The target was a glycolipid-binding domain-containing protein from Sphingobacteriaceae.

Target sequence (residues unprefixed): MKQRNILWKGTGDYCTLENCMVTMGERVNTVSAIVLGVIDNVPFRVNYILHADAKWRTTSFEVSYQLHNNLHKVNYSIDPKGNWTNKGIQYPLYCECAAVDISVTPFTNTLAVKSLELKAGESKTITVLYIDVVEHQTSVQTQTYTRLNENTYRFETADKSFTADIIFDDEGLVVNYPQLFERVYCG

Starting antibody Fv (heavy chain H:, light chain L:, each numbered sequentially): VH: EVQLLESGGGLVQPGGSLRLSCAASGITSISLRTMYWVRQAPGKGLEWIGSIGGNPYGYTYYADSAKGRFTISRDNSKNTLYLQMNSLRAEDTAVYYCARRYYDYDSAFDLWGQGTLVTVSS VL: DIQMTQSPSSLSASVGDRVTITCQASESIDDDNLAWYQQKPGKAPKLLIYRADDLFSGVPSRFSGSGSGTDFTLTISSLQPEDFATYYCQQLPSYTNPPYTFGGGTKVEIK

Backbone model:
Amino acid sequence: MKQRNILWKGTGDYCTLENCMVTMGERVNTVSAIVLGVIDNVPFRVNYILHADAKWRTTSFEVSYQLHNNLHKVNYSIDPKGNWTNKGIQYPLYCECAAVDISVTPFTNTLAVKSLELKAGESKTITVLYIDVVEHQTSVQTQTYTRLNENTYRFETADKSFTADIIFDDEGLVVNYPQLFERVYCG
Amino acid sequence: EVQLLESGGGLVQPGGSLRLSCAASGITSISLRTMYWVRQAPGKGLEWIGSIGGNPYGYTYYADSAKGRFTISRDNSKNTLYLQMNSLRAEDTAVYYCARRYYDYDSAFDLWGQGTLVTVSS
Amino acid sequence: DIQMTQSPSSLSASVGDRVTITCQASESIDDDNLAWYQQKPGKAPKLLIYRADDLFSGVPSRFSGSGSGTDFTLTISSLQPEDFATYYCQQLPSYTNPPYTFGGGTKVEIK
Repeated sequence: MKQRNILWKGTGDYCTLENCMVTMGERVNTVSAIVLGVIDNVPFRVNYILHADAKWRTTSFEVSYQLHNNLHKVNYSIDPKGNWTNKGIQYPLYCECAAVDISVTPFTNTLAVKSLELKAGESKTITVLYIDVVEHQTSVQTQTYTRLNENTYRFETADKSFTADIIFDDEGLVVNYPQLFERVYCG
Repeated sequence: EVQLLESGGGLVQPGGSLRLSCAASGITSISLRTMYWVRQAPGKGLEWIGSIGGNPYGYTYYADSAKGRFTISRDNSKNTLYLQMNSLRAEDTAVYYCARRYYDYDSAFDLWGQGTLVTVSS
Repeated sequence: DIQMTQSPSSLSASVGDRVTITCQASESIDDDNLAWYQQKPGKAPKLLIYRADDLFSGVPSRFSGSGSGTDFTLTISSLQPEDFATYYCQQLPSYTNPPYTFGGGTKVEIK
């Protein structure tokens, strides 16, 4: 069992600091994090916990966040067939989602990188559930990852209106997300 | 004080194209927020058309009535939202509003423009 | 898709009257996602009520919202001259890809 504690600072439009703890087991990987931030003078806080299997496919997650005085929660379990459920209710709209993407954190880019297992020069398009905690909205989105070299992956939205070459370490953890996030601690 | 102002409406023939603008003024940038287009046909109710998410990703969504014909975009350096309308039909005749959700009222549109009229007629 | 049905479509009332407008969703919705708007001719809508029963800043206390599940109500306790307008309900889901839907509107006219 191996643990990592990572801190990321938001460098873009969000003024954030994240403390993320990753516990890597043989069969289960667990991620627990808090993000503190402000946008347009509106403070927010986010807690998330995520479980993934040995291949870094998400099996469950919960994102709890507060916008002003309103507390929100988004949580799902995902079975090996890709069925999304919450409290026994199925959500067939999400059946094509291979991953979750939580706004205000770069950690969920690690989920994609680790689960896709791209070779150098290889590109894949995936469908994700995008959770925008600042807007209190979720959506089904497609994203393209291209492995440019050993430590750099290109992330693109489907229409390519947003592109970033994200730098990861040897464990697949984000070191630099140009214009959005900077790692300030890893131990 | 934040204000939204639509422009670019007018008379257009069926099958034509038109681009609407929504200029934001005040100290609040539109770059961080989802922006919305809502229309209202003469004498009818309100209809959501689509939206574009804030930075960094700018994800777009469209109502079925608009998919494939309308494109929402944004120029953050001009603090301006756009609606490109192609293959216009008579049923697209409406006043077009831009709108924004506020953080404290995440289930509602707290800021609307004054609207711009689009008339599609032969 | 969630359909929002308002009733009545129009009503006539006098200053001082209590006015009640209803909005019915085709399936149960989270009341945090329900809003009410006022629109005067030639003007953009204005937000009155959010989260079914919370009064938006600057809105007079004669306006109130209530309801849950499928049935929601906007009440004006004592109608004023400036309240003659069309009123819309709306649902705005927080979860992915549903259309945002408005009710058909209720026109409140002077008697």

Every structure and outcome here was computed, and none was confirmed by experiment.

## Design 1: H:28 and H:56

The swaps were T to I at position H:28, which had grazed D40, and P to S at H:56, which had rested against F162 and L180. For this variant, predicted binding improved over the start, making it the current lead. H:S56 kept F162 and hydrogen-bonded to D13 through both side chain and backbone. Proline lacks those donors and H:I28 made no lasting contact, so serine was the likelier contributor, though neither swap was isolated.

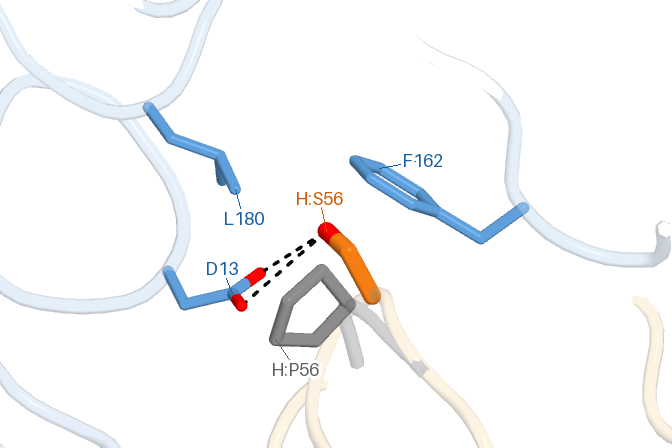
P to S at position H:56 near D13, F162 and L180, with the old side chain gray, the new one orange and target residues blue. Only one of the repeated predictions is pictured each time, with dashes for its possible hydrogen bonds; only those that persist from model to model count as bonds in the text.

## Design 2: H:55, L:95 and L:97

N to G at position H:55 replaced a residue touching D13 and hydrogen-bonding to Y130. Y to P at L:95 and N to S at L:97 replaced partners of T138 and S139. Bottom line: poorer predicted binding than the current lead. All three positions kept faint contact at most, so any could have been responsible.

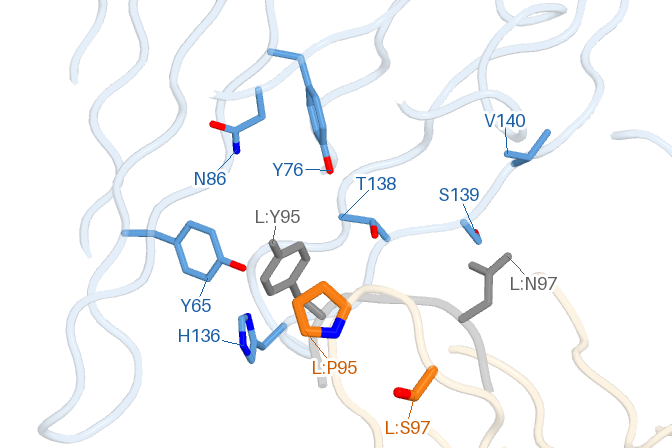
Y to P at position L:95 and N to S at L:97, near T138 and S139.

## Design 3: Across the heavy loops

This combined T to S at position H:34, S to G at H:56, D to G at H:104 and D to F at H:106, whose respective partners had been E135, D13 with F162, H68 and N70. The model estimated greatly diminished binding and could not place the antibody reliably. Lost hydrogen bonds and floppier loops were possible causes.

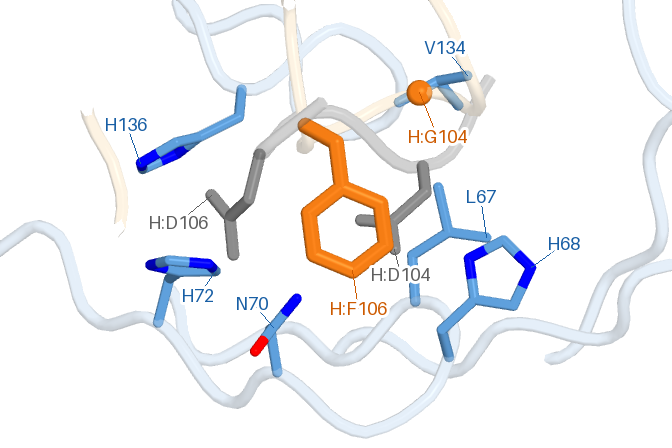
D to G at position H:104 and D to F at H:106, overlaid on the earlier pose near H68 and N70.

## Design 4: H:32 and H:55

L to E at position H:32 changed a contact with D13 and I39, and N to Y at H:55 changed one with D13 and Y130. In this model, the pair appeared to leave binding far worse. No dependable pose emerged, but glutamate may have repelled D13, and tyrosine may have been too bulky.

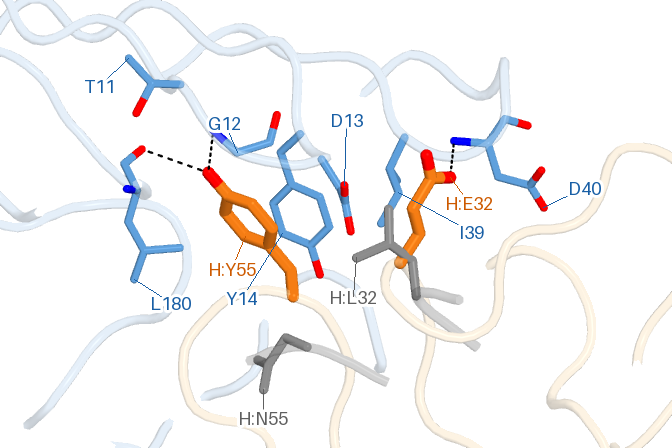
N to Y at position H:55 and L to E at H:32, near D13, I39 and D40.

## Design 5: Both CDR3 loops

The heavy swaps were D to N at position H:104, which had touched H68, and Y to H at H:105, which had no steady partner. The light swaps were S to R at L:94 and T to V at L:96, previously brushing H136 and T138. For this variant, predicted binding was about the same, so the current lead stayed. H:H105 hydrogen-bonded to H68 and L:R94 to H136, perhaps offset by the lost salt bridge between H:R33 and D40.

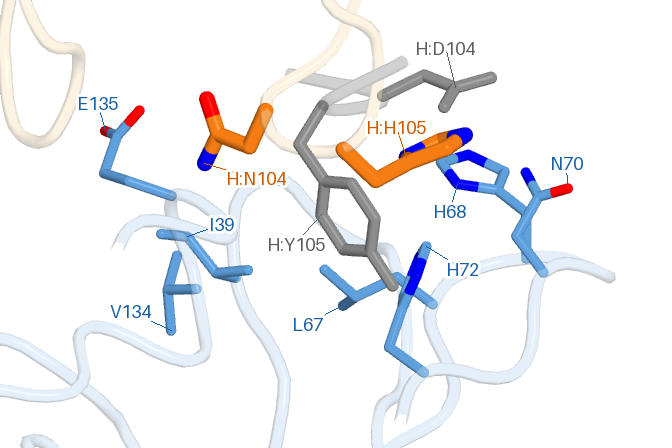
Y to H at position H:105 and D to N at H:104, near L67, H68 and E135.

## Design 6: H:32, H:34 and H:110

L to S at position H:32 changed the contact with D13 and I39, T to A at H:34 removed a hydroxyl bonded to E135, and D to G at H:110 altered a residue without steady contacts. Bottom line: improved predicted binding, and a new current lead. H:S32 kept I39 and hydrogen-bonded to D40, H:A34 held E135 through its backbone, and H:R33 moved its salt bridge to E135. Smaller side chains may have helped the loop settle against these acids.

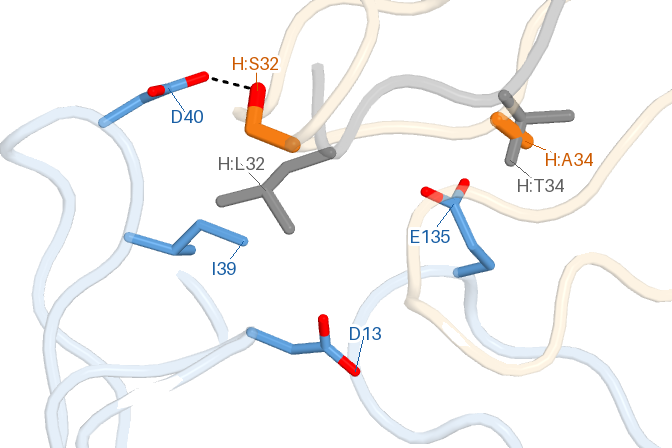
L to S at position H:32 and T to A at H:34, near I39, D40 and E135.

## Design 7: H:57 and H:59

The swaps were Y to F at position H:57 and Y to Q at H:59. Both tyrosines had lain against Y130 and T157, hydrogen-bonding to Y177 and Q143 respectively. The model estimated diminished binding. H:F57 preserved the ring contacts, but H:Q59 touched only Q141. Losing both hydroxyl bonds and one ring probably explained the decline.

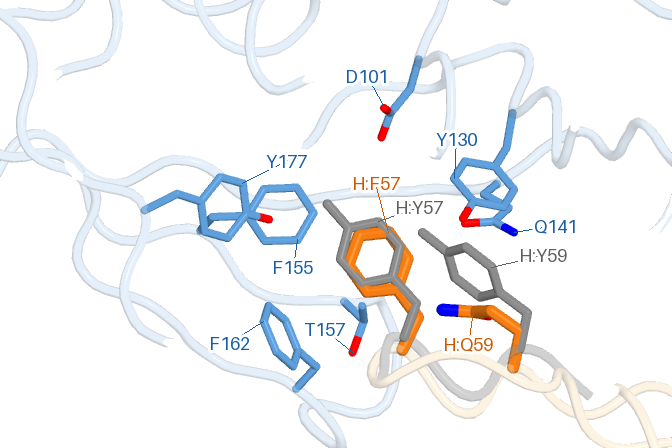
Y to F at position H:57 and Y to Q at H:59, near Y130, Q141 and Y177.

## Design 8: H:32 and H:33

S to L at position H:32 replaced a partner of I39 and D40, and R to M at H:33 removed the charge paired with E135. In this model, the antibody appeared to bind worse. Leucine returned to D13 and methionine only skimmed E135, suggesting that greasy side chains served this acidic patch poorly.

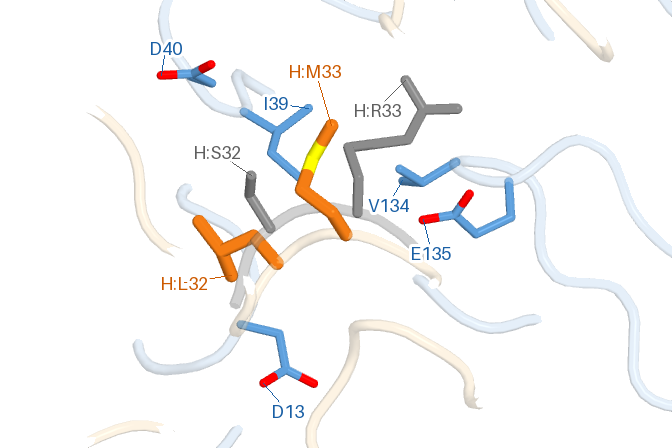
S to L at position H:32 and R to M at H:33, near D13, D40 and E135.

## Design 9: H:34 and H:56

A to T at position H:34, beside E135, and S to P at H:56, beside D13 and F162, restored two starting residues. For this variant, predicted binding was weaker. Threonine retained the backbone bond to E135, while proline regained L180 but gave up the D13 bonds, plausibly the greater cost.

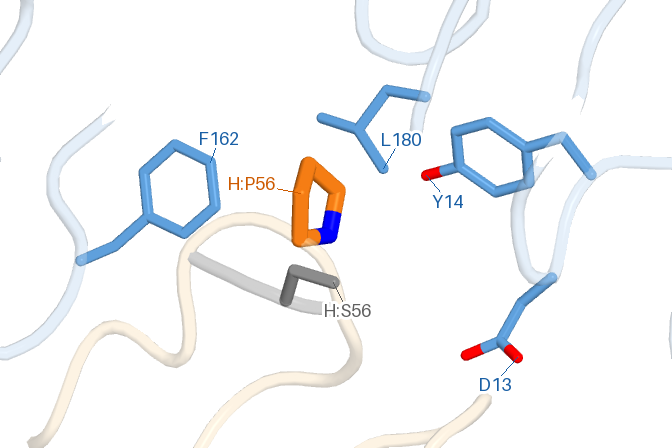
S to P at position H:56, near D13, F162 and L180.

## Design 10: H:57 and both CDR3 loops

Y to R at position H:57 replaced the ring among Y130, F155, T157 and F162. With it came D to S at H:104, previously bonded to H68; S to Y at H:107, previously unengaged; and Y to P at L:95, whose backbone had held T138. Bottom line: better predicted binding, and this became the current lead.

The pose shifted. H:R57 lay along F155, T157 and F162 and hydrogen-bonded to the S103 backbone, while H:S104 made only light contact. H:Y107 reached E135 and H136, and L:P95 added V74 and H136. Broader packing may have helped, but the same proline had made little contact in design 2, so its fit apparently depended on context.

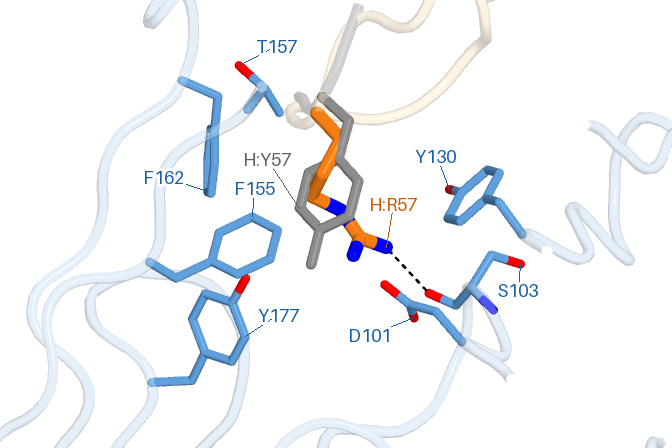
Y to R at position H:57, near S103, F155, T157 and F162.

## Design 11: H:55 and H:57

N to G at position H:55 removed a side chain touching D13, Y14 and Y130, and R to Y at H:57 removed the one reaching S103. The model estimated reduced binding. Tyrosine recovered its Y177 bond, but glycine could not hold Y130, a plausible cost.

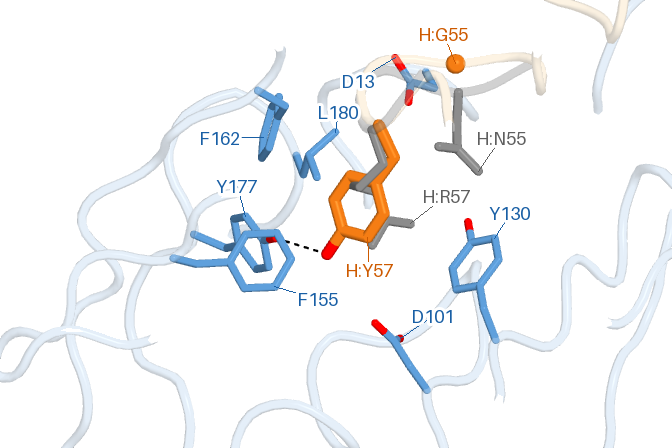
R to Y at position H:57 and N to G at H:55, near D13, Y130 and Y177.

## Design 12: H:55, H:104 and L:95

The swaps were N to A at position H:55, the Y130 partner; S to Q at H:104, loosely beside V42 and H68; and P to H at L:95, against V74 and H136. In this model, binding appeared worse. H:Q104 leaned on H68, but H:A55 kept only D13 and L:H95 made glancing contacts, losses that probably outweighed the gain.

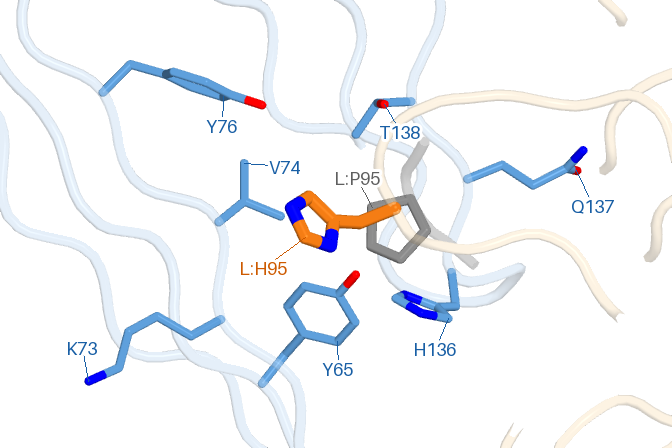
P to H at position L:95, near V74, H136 and T138.

## Design 13: H:57 and L:31

R to N at position H:57 shortened the residue spanning F155, F162 and S103, and D to L at L:31 replaced one hydrogen-bonded to H72. For this variant, predicted binding was far worse. Asparagine scarcely reached the aromatic patch, leucine disengaged, and H:S56 lost its D13 bonds. Both chains seemingly lost anchors together.

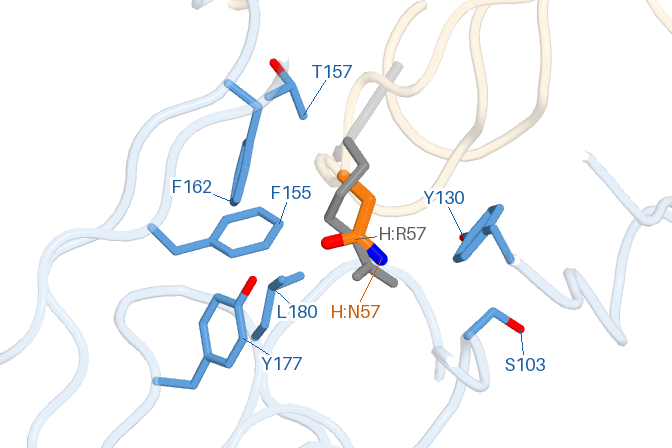
R to N at position H:57, near S103, F155 and F162.

## Design 14: Four loops

S to P at position H:32 and T to I at L:96 changed faint contacts, the first with D13 and I39, the second with Y76. N to H at H:55 replaced the Y130 partner, and Y to N at H:107 removed the ring against E135 and H136. Bottom line: much poorer predicted binding. In a shifted pose, H:H55 touched Y14 and L180, H:N107 hardly engaged, and H:R57 lost S103. The damage was probably shared.

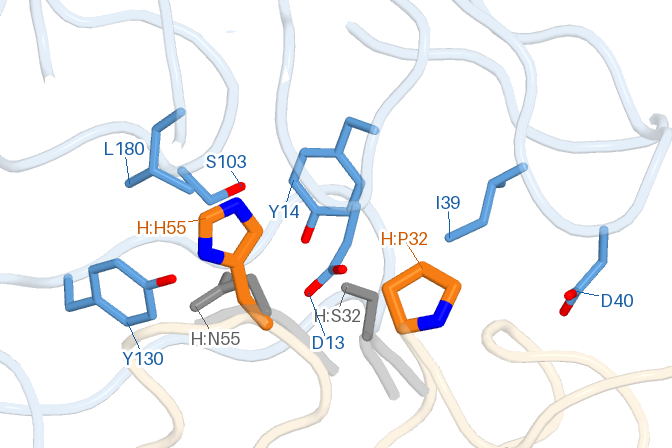
N to H at position H:55 and S to P at H:32, near D13, Y14 and L180.

## Design 15: H:55 and H:104

N to G at position H:55, the partner of D13, Y14 and Y130, came with S to D at H:104, which had brushed V42 and H68. The model estimated weaker binding. Glycine merely grazed D13, and aspartate H68. Since H:104 was already peripheral, losing asparagine was the likelier cause.

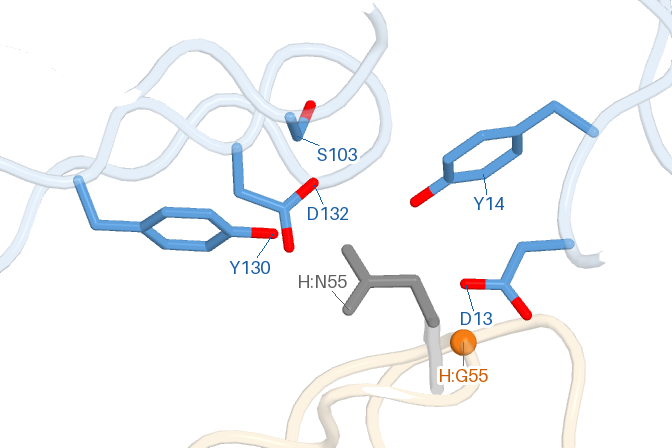
N to G at position H:55, near D13, Y14 and Y130.

## Design 16: H:107, L:33 and L:96

Y to F at position H:107 altered the ring against E135 and H136. N to D at L:33 and T to I at L:96 changed light contacts with H136 and Y76. In this model, the antibody appeared to bind less well. Phenylalanine kept both partners and isoleucine met Y91, so the swapped residues' contacts did not explain the result. H:Y103 did lose I39, D40 and H68, suggesting an indirect effect.

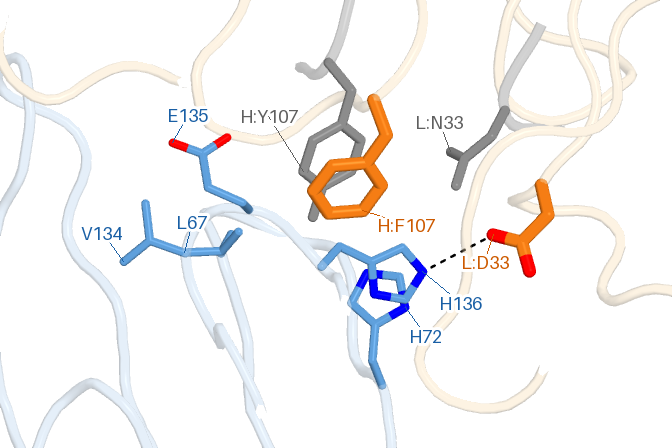
Y to F at position H:107 and N to D at L:33, near E135 and H136.

## Design 17: CDR-H2 and L:51

G to K at position H:54 and R to H at L:51 changed residues loosely near E135 and H68, respectively. S to M at H:56 and Y to L at H:59 replaced hydrogen-bond partners of D13 and Q143. For this variant, predicted binding fell sharply. H:K54 formed a salt bridge with D40, but H:M56 touched only L180 and H:L59 only Y130. The added charge apparently could not replace the loop's hydrogen bonds.

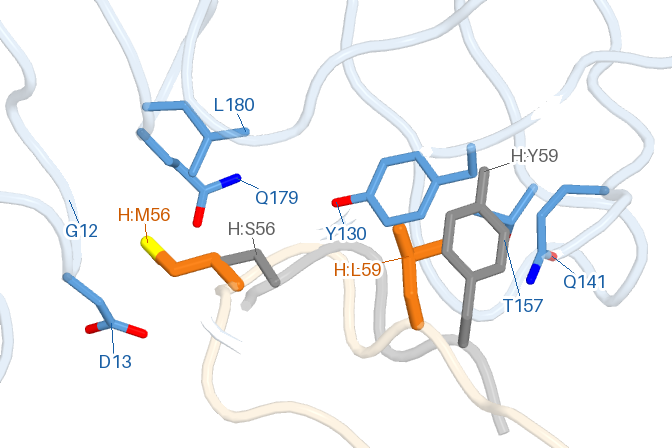
Y to L at position H:59 and S to M at H:56, near D13, Y130 and L180.

## What the predictions favored

Design 10 was the best overall, carrying the swaps from designs 1, 6 and 10, with predicted binding far better than the start.

Final sequence: VH: EVQLLESGGGLVQPGGSLRLSCAASGIISISSRAMYWVRQAPGKGLEWIGSIGGNSRGYTYYADSAKGRFTISRDNSKNTLYLQMNSLRAEDTAVYYCARRYYSYDYAFGLWGQGTLVTVSS VL: DIQMTQSPSSLSASVGDRVTITCQASESIDDDNLAWYQQKPGKAPKLLIYRADDLFSGVPSRFSGSGSGTDFTLTISSLQPEDFATYYCQQLPSPTNPPYTFGGGTKVEIK

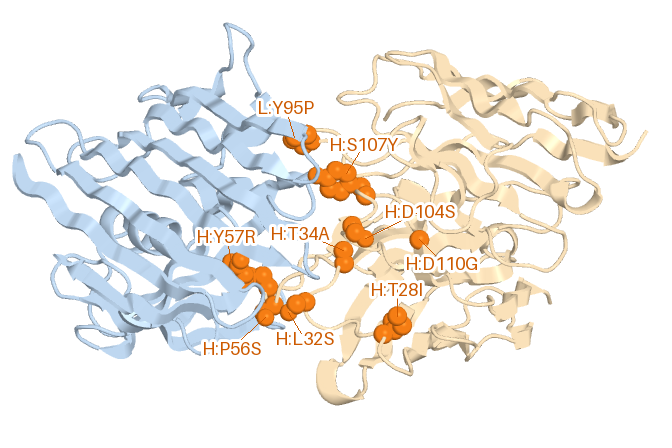
The final complex, with the target pale blue, the binder pale orange and side chains changed from the start as orange spheres.

Swaps always came in groups, so single-position preferences remained inferences. In CDR-H2, the predictions favored asparagine at H:55 for Y130, serine at H:56 for D13, and tyrosine at H:59 for packing and a bond to Q143. H:57 suited a large side chain with a polar tip, able to cover F155 and F162, with arginine in the best combination.

Around acidic D40 and E135, they favored small residues at H:32 and H:34 and arginine at H:33, supported by H:R100, H:R101 and H:Y103. H:Y107 and L:P95 covered H136, while L:D31 held H72.

The predictions argued against replacing H:N55, shortening H:57, placing an acid at H:32, or trading the polar anchors at H:33, H:56 and H:59 for purely hydrophobic side chains.